# Designing a nanobody against a Bacteroides DUF3836 protein

The target is a DUF3836 domain-containing protein from Bacteroides sp.

Target sequence: MRIFLVIMALNLLLCSPVRAQSLIGMPKEQVTELIKKEYTDFRKDQSVMKQRFNYLKYVNGKQTKTWIAYFSDEDLCTGTKLVCDYSEYDEMLDELDSKYRRTGDREWEYLRGTDTLNVSLTREEWYFVIRERKRKSAN

Starting nanobody, numbered sequentially along the chain: EVKLVESGGGLVQPGGSLRLSCAASGSLSSFYLVGWYRQTPGKQRDLVADIAGKSDTEYGDSVKGRFTISRDNTKNTVYLQMNSLKPEDTAVYYCYGLGSRGRDYWGQGTQVTVSS

This is the structural model for those sequences.
């Protein structure tokens, strides 16, 4: 009984460290805190030249994914791009299919209260990009 | 060493237009994302626009609807079309490239001055 409960609790922690959370609508400080807590493989990029007031950039430990968050003048996240090496392709497709509702070829959506978030994957020759944006209210 | 070289800056009156170009010395297709930033003296650089791939664009709020970024890998060039220019657009404009492994590349900057 106790061993089973401990194993089940540990599995629940391991199965839920990555929640289906969107950065969209968060202030920059909250995005920074969330990534530091929940996406520990990503490091804030501190390369030579840069502070970006309406832009955050993170790179994962393998350096195969670069995550960019965009902000409005009101300091709210308006969208993200995840730029990925093709070594990540199958895993990212599986993740998108498990987290979001598929709406077309390489298109997904995520319902969050009254908002719908569009997620798309675009293939390029040497890399692919996953983009997340808020759908306009007219659709 | 890959270099990014800006051109097309200059003096223009309010309401005017300019087109900035950024030429890459290596293959532009090796950049996952390219863009433009601007900086006024004593301030940090702000995103103006970026483009991932052929058409995945993002713009800063103050330039939306007035500026257009485009990328031509066959010409190894990134463009920024700037219309309806305002005095607050006065800045040094820097070309930016994101390479593999998250590496940043910056041009030397080109001055844009919007003044009557």
């Amino acid at each position: 009984m106790r061993i089973f409960l401990v194993i089940m609790a540990l599995n629940l922690l391991l199965c839920s460290p990555v929640r289906a959370q969107s950065l969209i609508g968060m202030p920059k400080e909250q995005v920074t805190e969330l990534i530091k807590k929940e996406y520990t493989d990503f490091r804030k990029d501190q390369s030579v030249m840069k502070q970006r007031f309406n832009y955050l950039k993170y790179v994962n430990g393998k350096q195969t994914k670069t995550w960019i968050a965009y902000f409005s003048d009101e300091d709210l996240c308006t969208g993200t791009k995840l730029v990925c090496d093709y070594s990540e392709y199958d895993e990212m497709l599986d993740e998108l299919d498990s987290k979001y509702r598929r709406t077309g070829d390489r298109e997904w959506e995520y319902l969050r209260g009254t908002d719908t978030l569009n997620v798309s994957l675009t293939r390029e020759e040497w890399y692919f990009v996953i983009r997340e944006r808020k759908r306009k209210s007219a659709n | 060493e890959v270099k990014l070289v800006e051109s097309g800056g200059g003096l223009v009156q309010p309401g005017g237009s300019l087109r900035l170009s950024c030429a890459a010395s290596g293959s532009l297709s090796s950049f996952y994302l390219v863009g433009w930033y601007r900086q006024t003296p004593g301030k940090q650089r702000d995103l103006v626009a970026d483009i991932a791939g052929k058409s995945d664009t993002e713009y800063g709020d103050s330039v939306k609807g007035r500026f257009t970024i485009s990328r031509d890998n066959t010409k190894n060039t990134v463009y920024l079309q700037m219309n309806s220019l305002k005095p607050e657009d006065t800045a040094v404009y820097y070309c930016y490239g994101l390479g593999s492994r998250g590496r940043d590349y910056w041009g030397q900057g080109t001055q844009v001055t919007v003044s009557s």

All structures and binding outcomes here are predicted by computer, and none has been measured.

## 1. What does G102R do?

Gly102, in the nanobody's CDR3 loop, makes only a backbone hydrogen bond to target Lys57.

Result: Predicted affinity rises, and this mutant becomes the incumbent, the best design so far and the base for further substitutions. Arg102 lies along target residues Gln63 to Thr66, hydrogen-bonds to Thr66 and the backbones of Gln63, Thr64 and Val83, and forms a salt bridge with Asp85. Its long, positive side chain probably suits this cluster of hydrogen-bond acceptors.

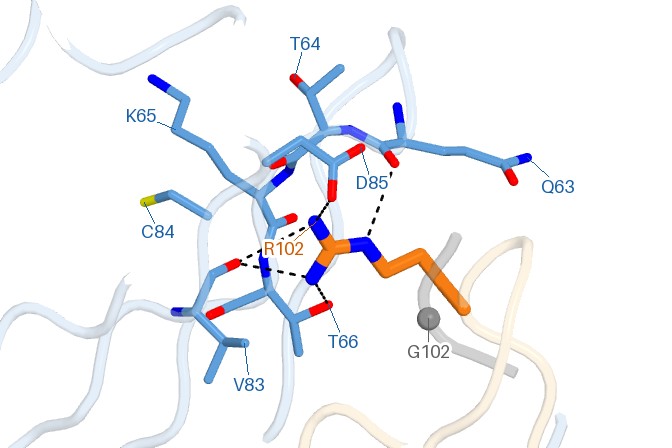
G102R, with the old residue gray, the new one orange, and target residues including Gln63, Thr66 and Asp85 blue. These views use one predicted model apiece and draw its polar contacts as dashes; some don't hold up in repeat predictions, and the text doesn't count them.

## 2. How does Y96F fare?

The hydroxyl of Tyr96 in CDR3 hydrogen-bonds to target Lys57.

Result: The mutant ranks about level with the incumbent and is not kept. Phe96 only grazes Lys57, suggesting that the hydrogen bond contributes little.

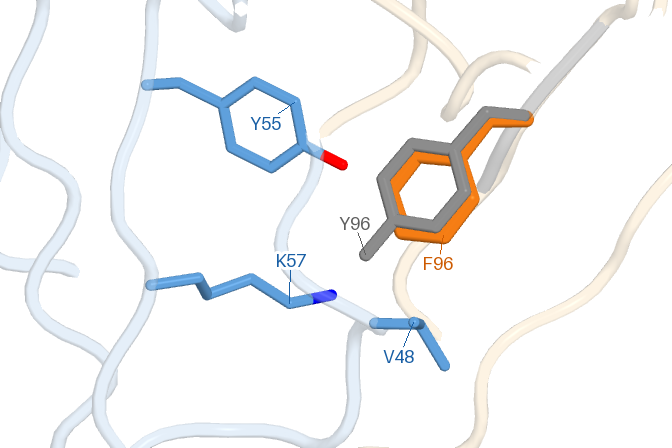
Y96F beside target Val48, Tyr55 and Lys57.

## 3. What follows from A52V?

Ala52 in CDR2 rests against target Val129.

Result: The calculation disfavors the substitution, so alanine stays. Val52 adds contacts with target Glu124 and Tyr127, but nanobody Lys54 and Asp56 lose backbone hydrogen bonds to target Glu124 and Lys81, respectively. In this background, the branched side chain may displace its own loop.

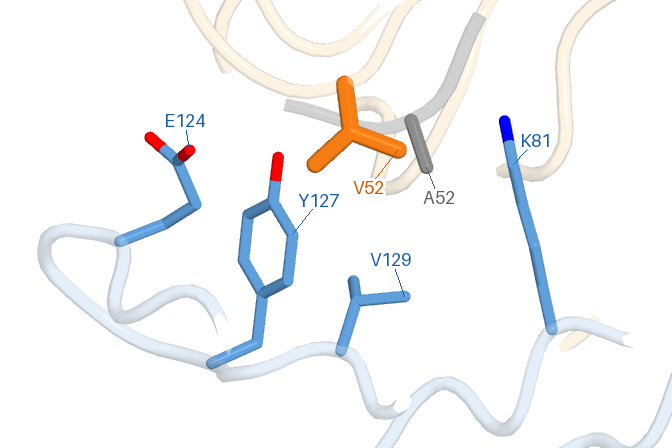
A52V among target Lys81, Glu124, Tyr127 and Val129.

## 4. What is the effect of Y32W?

Tyr32 in CDR1 nestles against target Val83, Trp126 and Tyr127. It hydrogen-bonds to Asp85 and, through its backbone, to Tyr127.

Result: Predicted affinity falls sharply, and the incumbent stands. Trp32 keeps the Val83 and Tyr127 contacts but loses those with Asp85 and Trp126. Nanobody Ser29 also loses its bond to Trp126. The larger ring probably fits this site poorly.

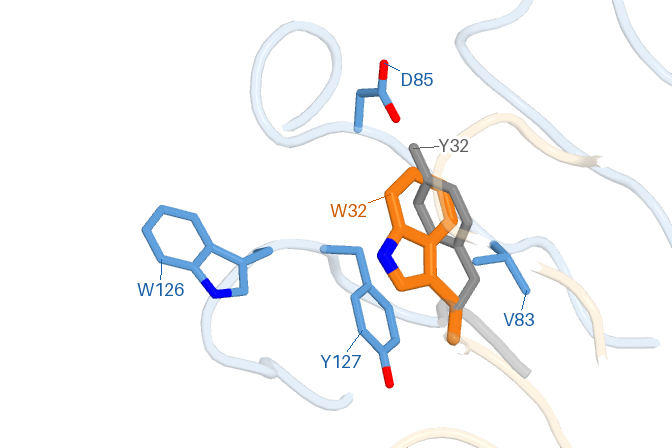
Y32W with target Val83, Asp85, Trp126 and Tyr127.

## 5. How does S29Q compare?

Ser29 in CDR1 makes a backbone hydrogen bond to target Trp126.

Result: Predicted affinity is essentially unchanged, and serine is retained. Gln29 makes the same bond, which needs no particular side chain, and adds no contact of its own.

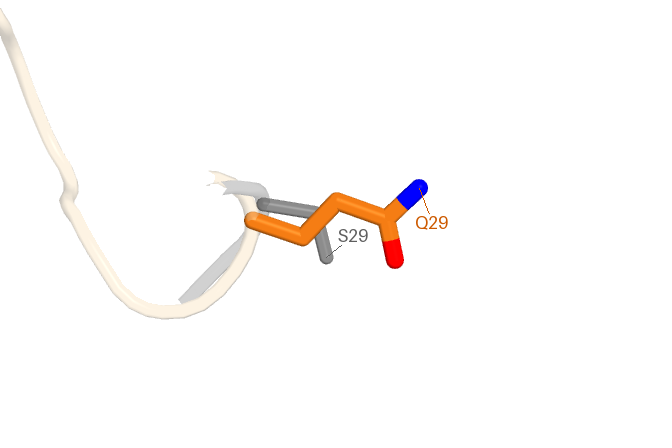
S29Q, with no target residue near enough to be drawn.

## 6. What happens with D56Q?

In the incumbent, Asp56 of CDR2 makes a backbone hydrogen bond to target Lys81.

Result: This mutant is favored by the calculation, making G102R/D56Q the incumbent. Gln56 keeps that bond and settles against target Thr122 and Val129. A longer, neutral side chain plausibly suits this strand surface, which also carries the acidic Glu124.

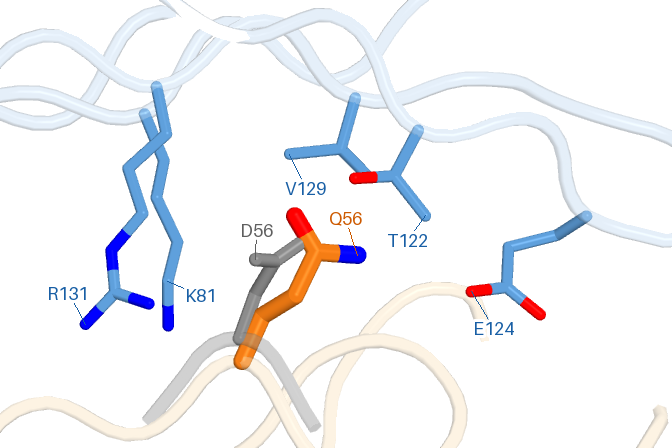
D56Q near target Lys81, Thr122, Glu124, Val129 and Arg131.

## 7. What does G53R do?

Gly53 in CDR2 hydrogen-bonds through its backbone to target Tyr127.

Result: The substitution is computed to be neutral and is left behind. Arg53 adds a salt bridge with target Glu125 and a backbone bond to Glu124. However, the pose shifts, and nanobody Ser29 and Leu47 lose backbone bonds to the target, so gains and losses may cancel.

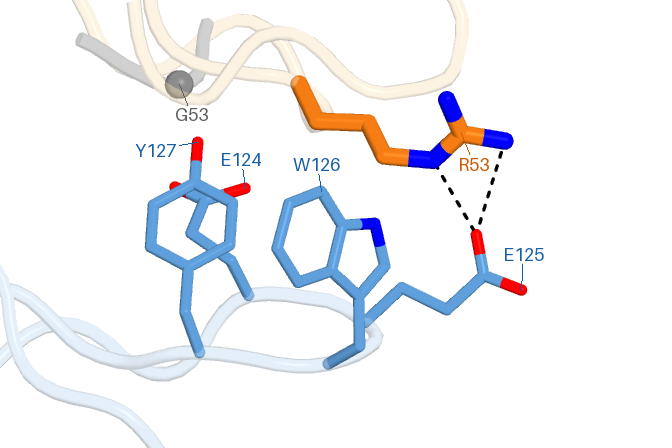
G53R alongside target Glu124, Glu125, Trp126 and Tyr127.

## 8. Where does R102D rank?

Nanobody Arg102 bonds to the target's Gln63 to Thr66 stretch and Val83 backbone, and pairs with Asp85.

Result: It ranks far lower, so arginine stays. Asp102 gives up that network and sits by target Val59, forming a salt bridge with Lys57 but approaching the negative Asp45. The lost network is the likely cost, perhaps compounded by repulsion.

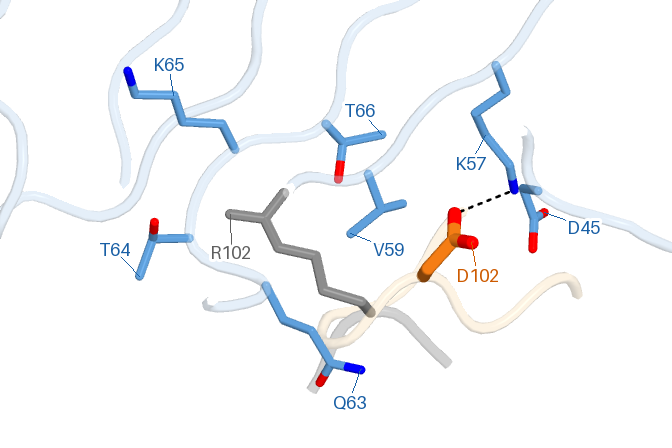
R102D with target Asp45, Lys57, Val59 and Gln63 to Thr66.

## 9. How does Y32T fare?

Nanobody Tyr32 still touches target Val83, Trp126 and Tyr127 and hydrogen-bonds to Asp85.

Result: Threonine is computed to be unfavorable and is not adopted. It preserves the Val83 and Tyr127 contacts but loses Trp126 and Asp85, presumably because it is too short to span the site.

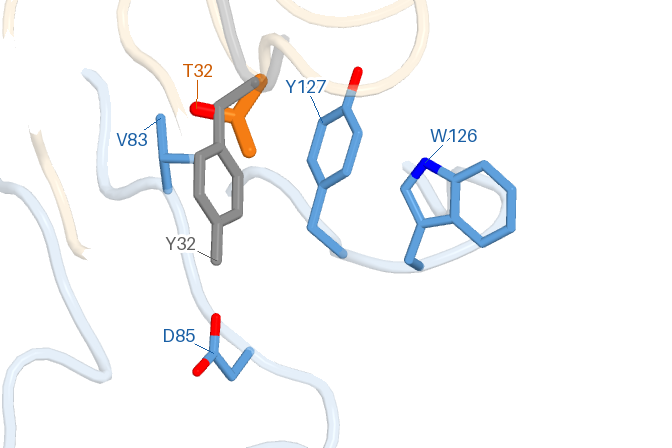
Y32T beside target Val83, Asp85, Trp126 and Tyr127.

## 10. What does Y32W do with Gln56 in place?

The nanobody now carries D56Q, while Tyr32 has the same target partners: Val83, Asp85, Trp126 and Tyr127.

Result: The calculation strongly disfavors this mutant, and tyrosine remains. Trp32 again loses Asp85 and Trp126, and nanobody Ser29 again loses its backbone bond. The repetition points to a local misfit.

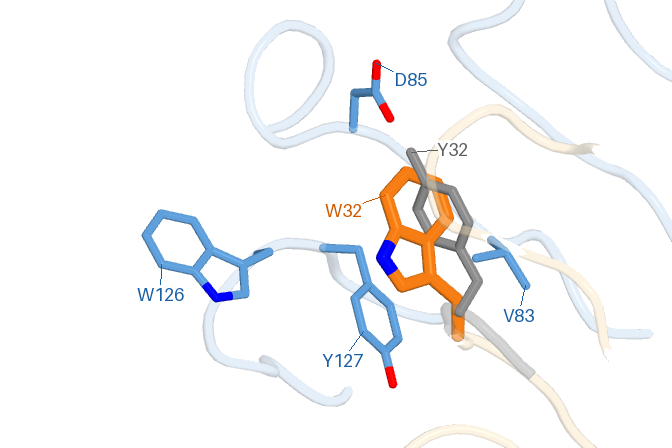
Y32W amid target Val83, Asp85, Trp126 and Tyr127.

## 11. What comes of K54I/S55F/R102N?

In CDR2, Lys54 and Ser55 only skim target Glu124 and Arg131, respectively. Nanobody Arg102 holds its network around target Thr66 and Asp85.

Result: Predicted affinity falls steeply, and none of the three is kept. Ile54 and Phe55 remain peripheral. Asn102 trades the network for a hydrogen bond to target Asp45 and contact with Val59, while nanobody Tyr32 loses its bond to target Asp85. Given R102D, losing arginine is a plausible cause, though this mutant does not isolate it.

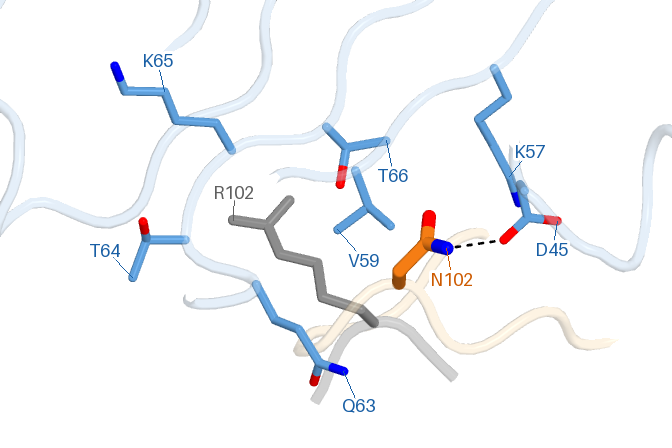
R102N with target Asp45, Lys57, Val59 and Gln63 to Thr66.

## 12. How does Y32H compare?

Nanobody Tyr32 sets its ring against target Val83, Trp126 and Tyr127, with its hydroxyl bonded to Asp85.

Result: The mutant ranks lower and is set aside. Like threonine and tryptophan, histidine misses Trp126 and Asp85. An aromatic ring alone seems insufficient without tyrosine's shape and reach.

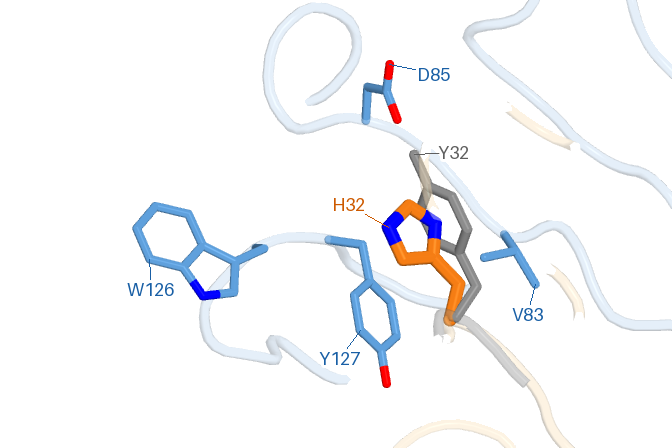
Y32H next to target Val83, Asp85, Trp126 and Tyr127.

## 13. What is the effect of L33I/A52V/E58Q?

Leu33 in CDR1 scarcely reaches target Ile68, Tyr70 and Lys81. In CDR2, Ala52 now only brushes target Lys81, Tyr127 and Val129, while nanobody Glu58 leans on target Tyr70 and forms a salt bridge with Arg131.

Result: The combination is computed to be favorable, and all three substitutions join the incumbent. Ile33 meets target Val83, and Val52 fits against target Glu124 and Tyr127, while Gln58 largely disengages. Added packing may outweigh the lost salt bridge, but no single substitution can be credited. A52V alone is disfavored in mutant 3, so it either depends on context or is offset here.

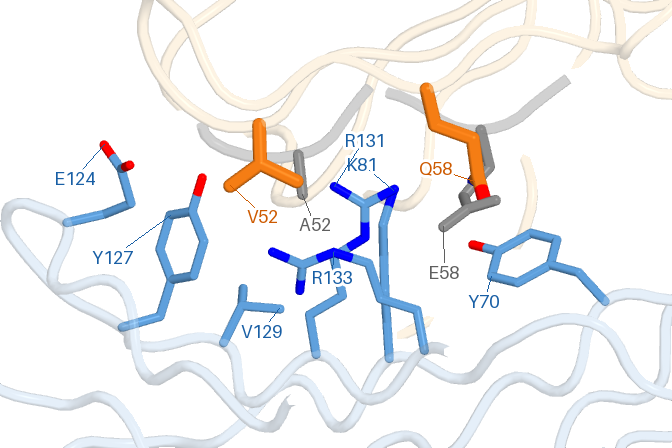
A52V/E58Q with target residues including Tyr70, Glu124, Tyr127 and Arg131.

## 14. What happens with V52P/R103Q/D104L?

Nanobody Val52 contacts target Glu124 and Tyr127. In CDR3, Arg103 hardly touches target Lys57, whereas Asp104 forms a salt bridge with it and hydrogen-bonds to target Ser47 and Tyr55, close to the like-charged Asp45.

Result: This mutant is heavily disfavored by the calculation and is dropped. No reliable binding arrangement emerges, so contacts cannot explain the outcome. Proline might distort CDR2, and leucine cannot make aspartate's polar bonds.

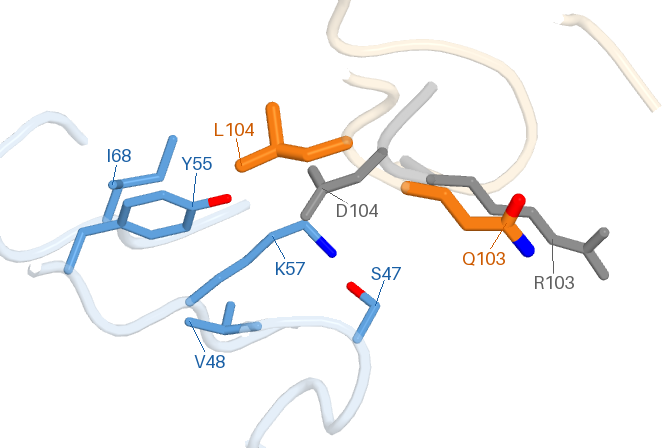
R103Q/D104L with target Ser47, Val48, Tyr55, Lys57 and Ile68.

## 15. Where does D50G/G53L/Q58P rank?

In CDR2, Asp50 forms a salt bridge with target Lys81. Gly53 lies at the fringe of target Glu124 and Tyr127, and Gln58 at that of target Tyr70, Lys81 and Arg131.

Result: It ranks far lower, leaving the incumbent in place. The nanobody docks differently, with Leu53 against target Thr66 and Val83, and Pro58 against target Trp126. Losing the salt bridge or altering backbone flexibility could be responsible, but these effects cannot be separated.

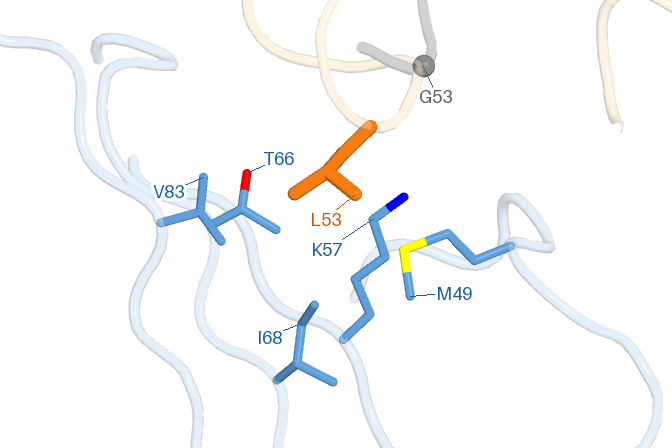
G53L, with the old binder laid onto the new pose, near target Met49, Lys57, Thr66, Ile68 and Val83.

## What does this target want from a binder?

The best design carries L33I/A52V/D56Q/E58Q/G102R. Its predicted affinity is far above that of the start, and its interface is modelled with confidence.

Final sequence: EVKLVESGGGLVQPGGSLRLSCAASGSLSSFYIVGWYRQTPGKQRDLVADIVGKSQTQYGDSVKGRFTISRDNTKNTVYLQMNSLKPEDTAVYYCYGLGSRRRDYWGQGTQVTVSS

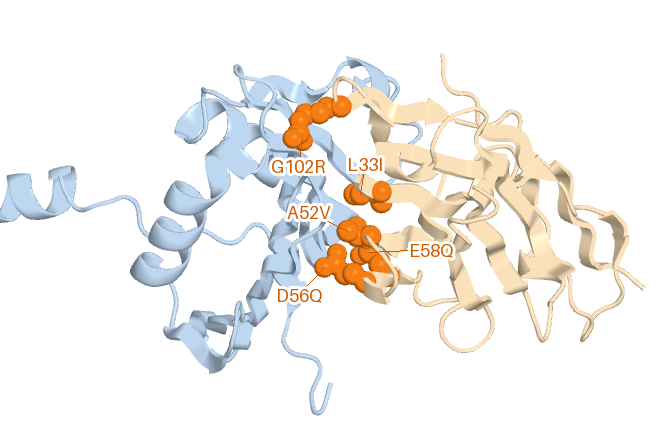
The final complex, with the target pale blue, the nanobody pale orange and the substituted side chains as orange spheres.

The predictions most clearly favor two nanobody residues. Arg102 offers length, positive charge and hydrogen-bond donors to the target's Gln63 to Thr66 stretch and Asp85. Tyr32 fits against target Val83, Trp126 and Tyr127. Its bond to Asp85 is absent from the final model, so shape may matter more than that bond.

The calculation also favors neutral Gln56 beside target Thr122, and the branched hydrophobic Ile33 and Val52 as a set with Gln58. Nanobody Asp50 and Asp104 pair with target Lys81 and Lys57 and seem worth keeping, although neither is tested alone. Framework residues Tyr37, Gln44, Arg45, Leu47 and Trp106, also untested, cover target Arg52 to Tyr55 and Tyr70.

S29Q, G53R and Y96F bring no predicted benefit. The predictions argue against aspartate at 102, against tryptophan, threonine or histidine at 32, and against the tested combinations that remove Arg102 or put proline into CDR2 while removing a lysine-paired aspartate.